Target, a nitroreductase domain-containing protein from Micromonosporaceae: MPAEDEYQGRYLAHQRRKAAVLAQILAERHSGRRFADRPVGDGDLEPLLDAAARAPSSCARRGVAARVVRGRDATALLGGLLVGGVGWIHRAPAVVLLVADPVAYKAGDEVRFMPYLDAGVMAQDLMLAAAAAGMASCFVNPAVREPNRDFFTARFCAGGLFCGAVAVGWPWEES

Starting design, a minibinder of 65 residues: MKVYFVKTKEELKKVIEENPANVKFISFSDDDDDSPDNFSAGTVILEDENGELHIFVYDPDYLEQ

The predicted pose of the binder on its target:
């Protein structure tokens, strides 16, 4: 094993480079609420959705699904329904809704808290992947006003539990 | 459904005042907690007699042409 020390040195150097790239992505990620007038396609979303799907979940249930909303008409409708996105979410070319199937969770306290925690972990992975791809993103809290809740849940969540969203798009550039 | 961008708060409020029976949803930004007139952006959704939604957006920082 004459190169064992050199192998270990190259391995450690490689790991430090990965850590540095992650640190840069963490430092660069920020909440953007303005987006360029450029559409977001399936090829742009696929890596983000894959990142969200790799997030750990409580007891490995994967009880939270990503549901993509695209198009100006659809995101403008969200802007009339959501509390967290009021005033800006219509600017987003795409919004990824995080929707739990409450049946995937045990009753009681688990259903009360764990879907939102699982969704939060998914959202962070999604936003980091967006930053790595040069995209802007912003988390949208799961607050929906009571009069809007039934319509929103039926239209966008297929009856599931809304756990928040991530608006995504290309960065707004000011000259 | 149809989306309309309005240029002033007054235009958005007028949509409500002129169409009270058709207002389905209202969302205003919570920039201040003093009064409902103290919003910086908002959306009003009307439903017409055919069930079509008309979405009126006030966002002074974002204008669609």
């Amino acid at each position: 094993m004459p190169a064992e020390d050199e192998y270990q040195g190259r391995y450690l150097a490689h790991q430090r480079r990965k850590a540095a790239v992650l640190a840069q992505i963490l430092a660069e990620r920020h909440s953007g609420r303005r987006f360029a007038d450029r559409p977001v396609g399936d090829g742009d979303l696929e890596p983000l959705l894959d990142a969200a799907a790799r997030a750990p979940s409580s007891c490995a249930r994967r009880g939270v699904a990503a549901r993509v909303v695209r198009g100006r008409d659809a995101t403008a409708l969200l802007g009339g329904l959501l509390v967290g996105g009021v005033g800006w979410i219509h600017r987003a070319p795409a919004v990824v809704l995080l929707v739990a199937d409450p049946v995937a969770y045990k009753a009681g306290d688990e259903v009360r808290f764990m879907p939102y925690l699982d969704a939060g972990v998914m959202a962070q992975d999604l936003m980091l992947a967006a930053a790595a791809a040069g995209m802007a993103s912003c988390f949208v809290n799961p607050a929906v006003r009571e009069p809007n809740r039934d319509f929103f849940t039926a239209r966008f969540c297929a009856g599931g539990l809304f756990c928040g969203a991530v608006a995504v798009g290309w960065p707004w550039e000011e000259s | 459904m149809k989306v309309y961008f309005v240029k002033t708060k007054e235009e958005l409020k007028k949509v409500i005042e002129e169409n009270p029976a058709n207002v389905k949803f209202i969302s205003f930004s919570d920039d201040d907690d003093d009064s409902p007139d103290n919003f910086s952006a908002g959306t009003v959704i009307l439903e017409d007699e055919n069930g079509e939604l008309h979405i009126f957006v006030y966002d002074p920082d974002y204008l669609e042409q």

The site is largely helical. At its center, target A76, L77, G79, G80 and L81 form a nonpolar surface, which the binder covers with side chains from its strands, including F25, T43, I45, L53 and I55. Target N148 and F151 border one side, and a target loop carries V86 and G87. Target R34, R72, H90 and R91 make a basic rim that meets the binder's acidic C-terminal loop.

All structures and binding outcomes here are computed predictions, not measurements. Each mutant is built on and compared with the reference, the best design so far, which is initially the starting design.

## Mutant 1: K24E

K24E, in the second strand, reduces predicted binding. The lysine rests against target F151, whereas the glutamate finds no lasting partner. Lysine's long hydrocarbon stem and positive tip probably suit an aromatic ring better than a shorter, negative side chain does. K24 stays.

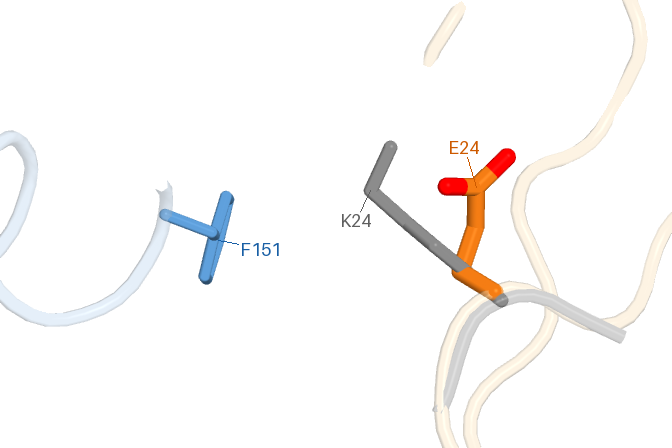
K24E beside target F151, with the old side chain in gray, the new one in orange and the target in blue. Throughout, dashed lines are the polar contacts of just the one model drawn; some don't hold up in repeat predictions, and the text doesn't count them.

## Mutant 2: M1R

With M1R at the N-terminus, predicted binding is essentially unchanged. Methionine lies against target D73 and L77. Arginine still touches the leucine and forms a salt bridge with the aspartate, but it also brings its charge near target R155. The attraction and repulsion may roughly cancel, and the replacement is not kept.

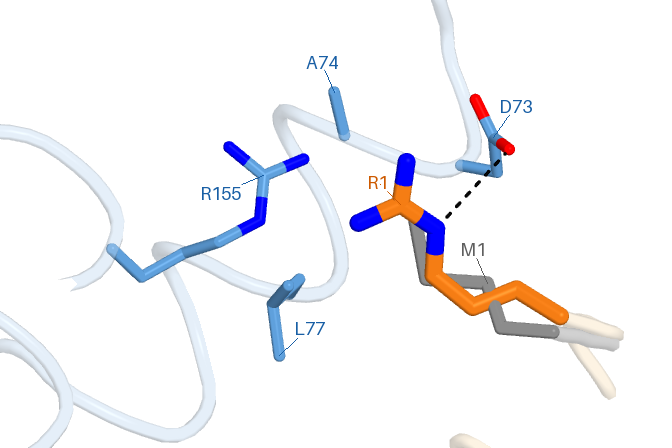
M1R with target D73, A74, L77 and R155.

## Mutant 3: S27D

Predicted binding is reduced by S27D, in the second strand. Serine sits against target G80 and V86 and makes a hydrogen bond to the glycine's backbone. Aspartate keeps both neighbors and gains a salt bridge with target R145, but loses the hydrogen bond. The new charge pair apparently fails to repay that loss and the cost of drawing a carboxylate out of water, so the reference keeps its serine.

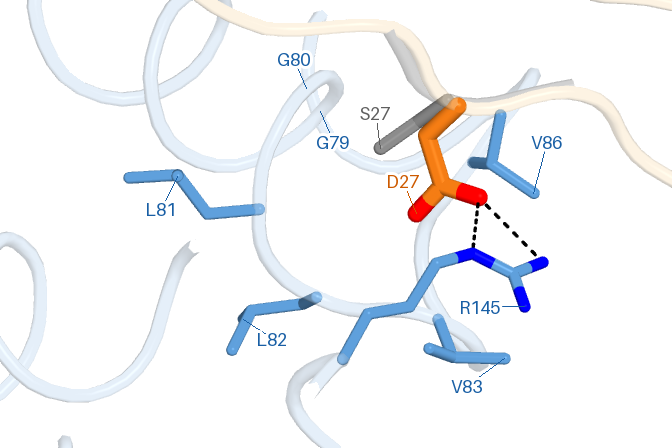
S27D among target residues including G80, V86 and R145.

## Mutant 4: L53E

The fourth-strand replacement L53E greatly reduces predicted binding. In the reference, L53 meets target L77 in a hydrophobic pairing. The mutant cannot be placed reliably on the target, so its contacts are unknown, but a charge is likely to be a poor substitute against this nonpolar side chain.

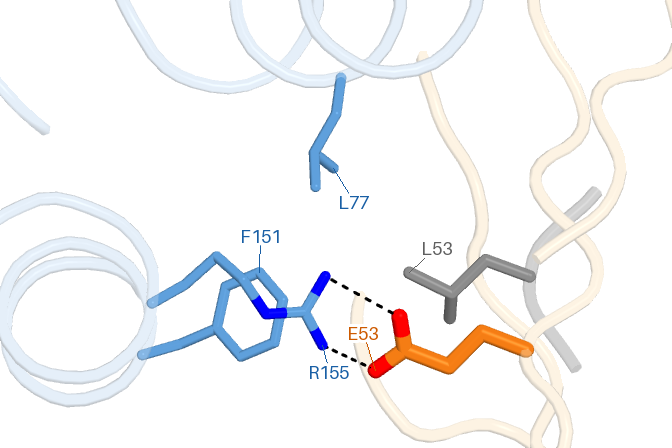
L53E with target L77, F151 and R155.

## Mutant 5: S27F, I55W, Y62N

Together, S27F, I55W and Y62N bring a large reduction in predicted binding. No dependable model of the complex emerges. Bulky rings replace S27, next to target G80, and I55, which covers target A76 and L77, while the C-terminal loop loses the ring that lies against target H90 and R91. Both crowding and lost packing are plausible, and their effects cannot be separated.

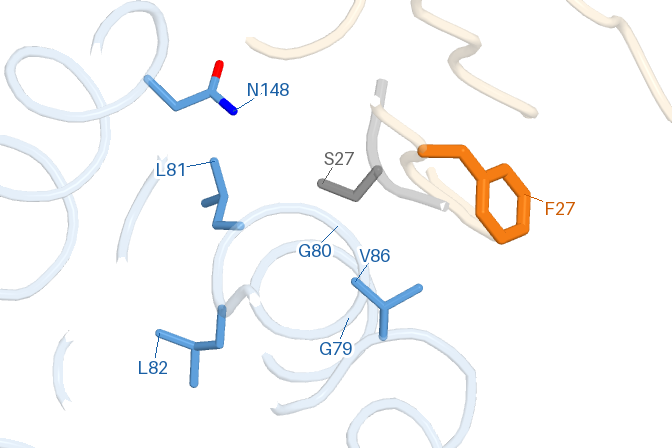
S27F, one of the three replacements, with target residues including G80, L81 and V86.

## Mutant 6: L53N

L53N sharply reduces predicted binding. Asparagine is neutral and close to leucine in size, yet like glutamate it leaves the binder's placement uncertain. Charge alone therefore seems not to explain the earlier loss. More likely, the side chain facing target L77 needs to be nonpolar, and L53 is retained.

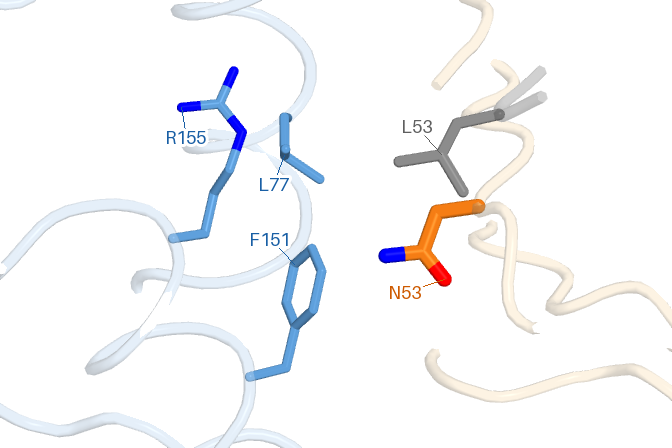
L53N with target L77, F151 and R155.

## Mutant 7: N22K

The loop replacement N22K leaves predicted binding about where it was. Neither asparagine nor lysine makes a persistent contact with the target, so the added charge has no evident partner. The hydrogen bond from binder S27 moves from the backbone of target G80 to that of target L82, with no apparent consequence. The reference stands.

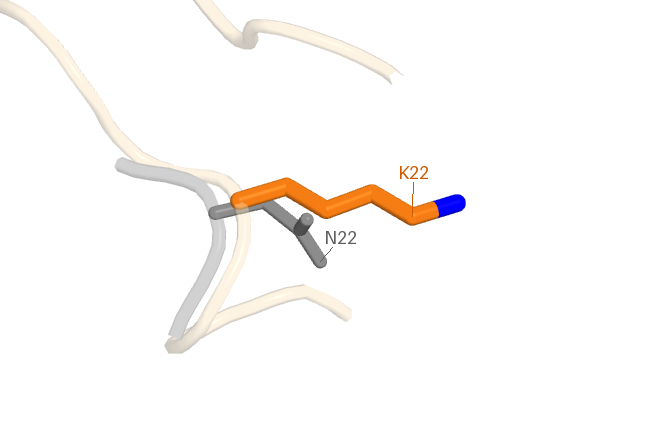
N22K, with no target residue near enough to be shown.

## Mutant 8: S29Y

Predicted binding is much the same with S29Y, just beyond the second strand. Serine and tyrosine both touch target V86, and the ring reaches no additional partner. This position seems to have room for bulk without rewarding it. The starting design remains the reference.

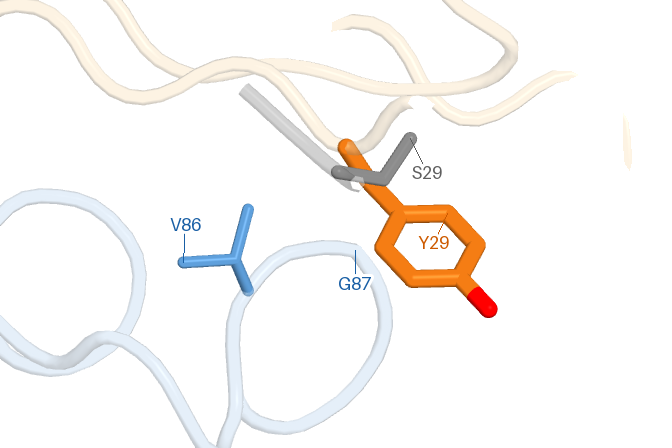
S29Y beside target V86 and G87.

## Mutant 9: F25Y, I45A, I55T

Combining F25Y, I45A and I55T strongly reduces predicted binding. In the reference, F25 contacts target L81, N148 and F151, I45 lies over target G80, and I55 covers target A76 and L77. The replacements make this face less hydrophobic across three strands, which may be why the mutant has no well-defined position on the target. This mutant alone cannot show which replacement matters most.

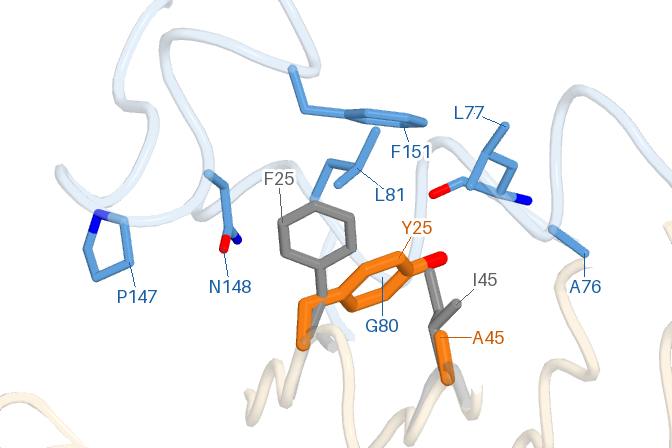
F25Y and I45A, with the mutant overlaid on the reference pose, near target residues including L77, G80, L81 and F151.

## Mutant 10: F25Y

On its own, F25Y also reduces predicted binding by a wide margin. A single added hydroxyl is enough to leave the complex without a reliable arrangement. It may not fit among target L81, N148 and F151, or it may be buried there without a hydrogen-bond partner. F25Y could thus account for the preceding result, leaving the effects of I45A and I55T unresolved.

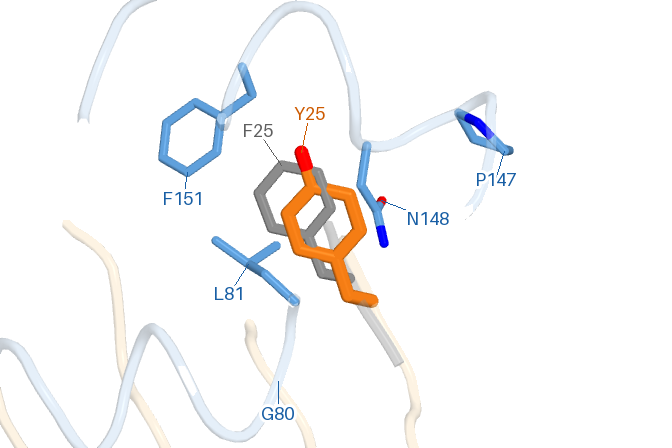
F25Y with target G80, L81, P147, N148 and F151.

## Mutant 11: F28Y

F28Y, in the second strand, improves predicted binding, and this mutant becomes the reference. Either ring only grazes target V86, so the contacts at position 28 do not explain the gain. Elsewhere, binder D31 acquires a salt bridge with target R145, which suggests an indirect effect on the neighboring binder loop.

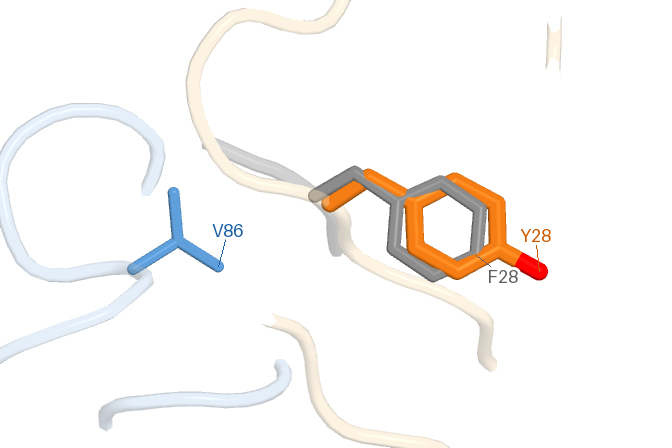
F28Y beside target V86.

## Mutant 12: D59Q

Against the new reference, D59Q in the C-terminal loop greatly reduces predicted binding. Aspartate contacts and hydrogen-bonds to target H90 and forms a salt bridge with target R91. Glutamine preserves the histidine interactions but cannot supply the charge pair. Binder S27, A41 and I45 also lose packing contacts, so the salt bridge may help to position the whole binder. D59 is retained.

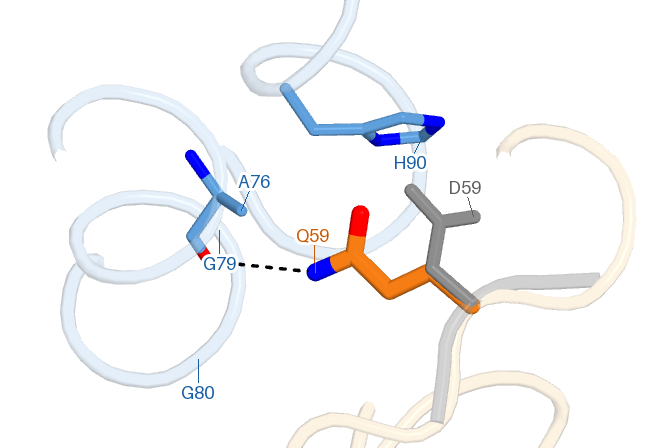
D59Q, with the reference binder overlaid on the mutant's pose, near target A76, G79, G80 and H90.

## Mutant 13: Y28L

Y28L makes no appreciable difference to predicted binding. Leucine only brushes target V86 and R145, remaining as peripheral as tyrosine. Since it serves about equally well, the earlier gain at this position is unlikely to depend on tyrosine's hydroxyl or ring as such. Y28 stays in the reference.

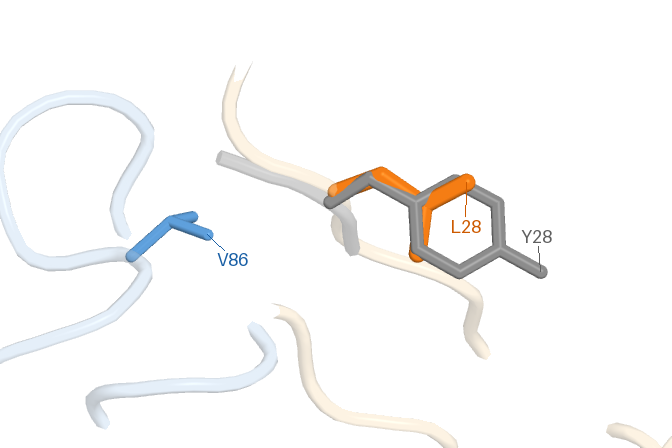
Y28L beside target V86.

## Mutant 14: F25W, I45L, L53I

Predicted binding is severely reduced when F25W, I45L and L53I are made together. The original side chains cover target L81, G80 and L77, respectively, and although all three positions stay hydrophobic, no trustworthy bound arrangement is found. Shape appears to matter as well as polarity. Tryptophan may be too large, or the altered branching at 45 and 53 may spoil the fit, but no replacement is tested alone.

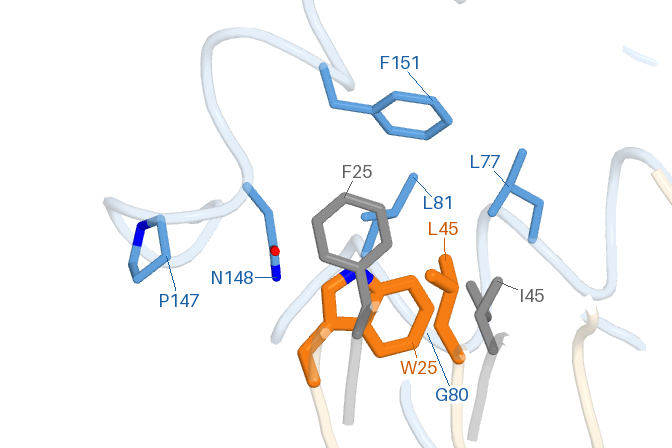
F25W and I45L with target residues including L77, G80, L81, N148 and F151.

## Mutant 15: Y62S

In the C-terminal loop, Y62S reduces predicted binding. The reference's tyrosine lies against target H90 and R91 and makes a hydrogen bond to target R72. Serine scarcely reaches the first two and loses the hydrogen bond, and the salt bridge from binder D31 to target R145 also disappears. A large side chain seems necessary to span this part of the rim, and Y62 is kept.

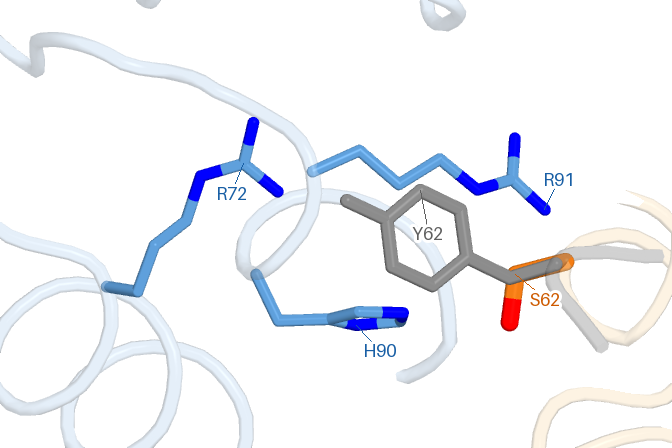
Y62S with target R72, H90 and R91.

## Mutant 16: F25I

With F25I, predicted binding is improved, and the replacement joins Y28 in the reference. Isoleucine keeps the contacts with target L81 and N148 and gives up the one with target F151. Binder D31 loses its salt bridge, I45 its packing against target G80, and Y62 its hydrogen bond, so the contacts alone do not account for the gain. One reading, consistent with the tyrosine and tryptophan mutants, is that a compact nonpolar side chain fits this space more easily than a ring.

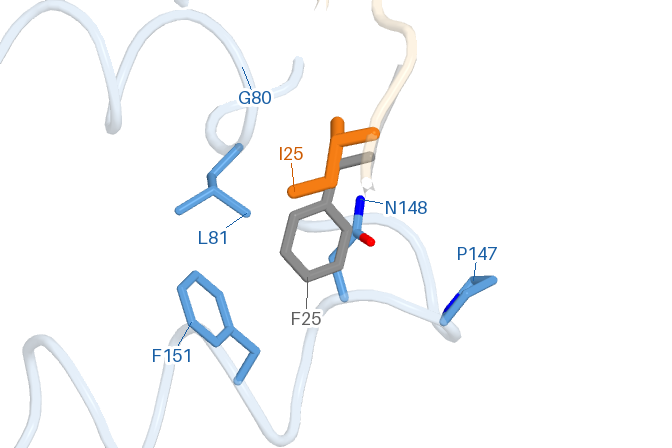
F25I with target G80, L81, P147, N148 and F151.

## Mutant 17: A41R, T43V, D61M

The combination of A41R, T43V and D61M improves predicted binding, and all three are carried forward. At loop position 41, alanine touches only target G87. Arginine also lies against target W88 and hydrogen-bonds to the backbone of target V86, although it approaches the like charges of target R33 and R91.

In the third strand, valine covers target G79 and G80 as threonine does, with a methyl in place of the hydroxyl. In the C-terminal loop, the backbone hydrogen bond from D61 to target R34 gives way to methionine packing against target R34 and R91, plausibly along their hydrocarbon stems. Binder D59 adds a contact with target G87, and binder Y62 regains its hydrogen bond to target R72. Any of these changes could contribute, and none can be credited separately.

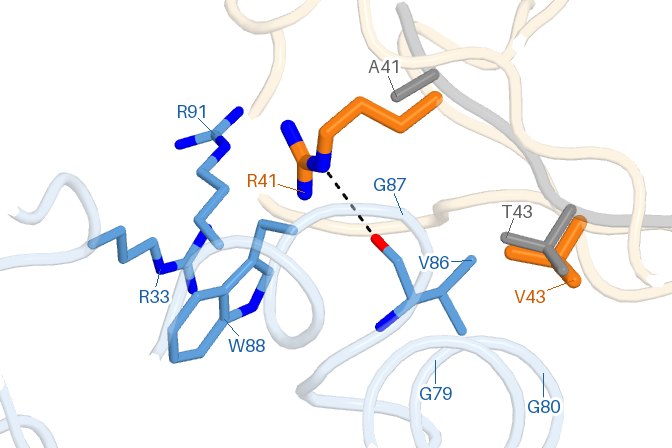
A41R and T43V with target R33, G79, G80, V86, G87, W88 and R91.

## Mutant 18: P36D, I45V, Y62F

Made together, P36D, I45V and Y62F greatly reduce predicted binding, and none is kept. Loop position 36 has no stable target contact before or after, though removing proline could loosen the loop. I45 lightly touches target L77 and G80, and the shorter valine holds on to neither. Phenylalanine at 62 cannot make tyrosine's hydrogen bond to target R72, and the packing against target R72, H90 and R91 vanishes too. That is the most visible loss, but the other replacements may share responsibility.

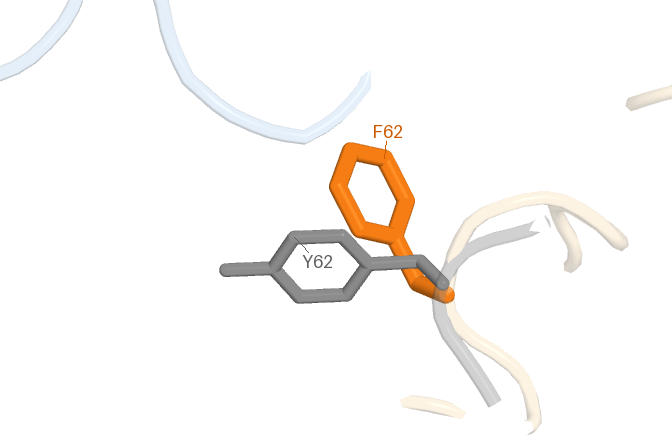
Y62F, with the reference binder overlaid on the mutant's pose and no target residue near enough to be shown.

## The resulting design and what the target favors

The best design is mutant 17, which differs from the start by F25I, F28Y, A41R, T43V and D61M. Its predicted binding is greatly improved over the starting design, and its interface is modelled with confidence.

Final sequence: MKVYFVKTKEELKKVIEENPANVKIISYSDDDDDSPDNFSRGVVILEDENGELHIFVYDPMYLEQ

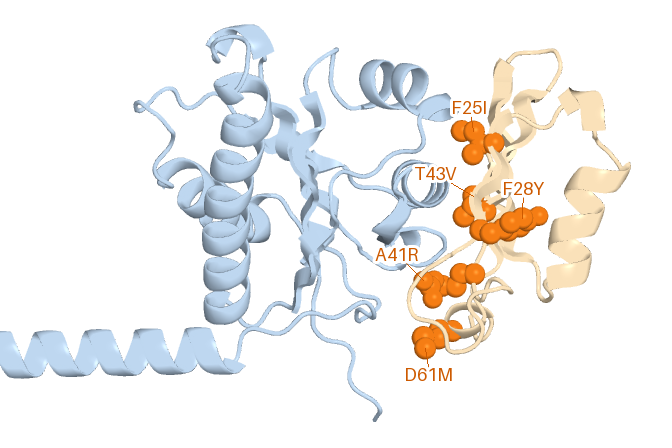
The whole final complex, with the target in pale blue, the binder in pale orange and the side chains that differ from the start as orange spheres.

The predictions favor a closely fitted nonpolar face over the target surface from A76 to L81, supplied by binder I25, V43, L53 and I55 and extended by M1, V3, F5 and V57. Position 25 does best with compact isoleucine, and position 53 with leucine. Beside this face, they favor a small hydrogen-bond donor at 27 for the backbone of target G80, and lysine over glutamate at 24, against target F151.

At the basic rim, they favor a carboxylate at 59 to pair with target R91, and tyrosine at 62 to span target R72, H90 and R91. Arginine at 41 and methionine at 61 are favored as a set with valine at 43. Binder positions 1, 22 and 29 tolerate the replacements tried, and position 28 does about equally well with tyrosine or leucine.

The predictions disfavor polar side chains at 53, tyrosine at 25, aspartate at 27, loss of the charge at 59 and a small residue at 62. They also disfavor the combinations tried that enlarge, trim or rebranch several central side chains at once, even when those side chains remain hydrophobic.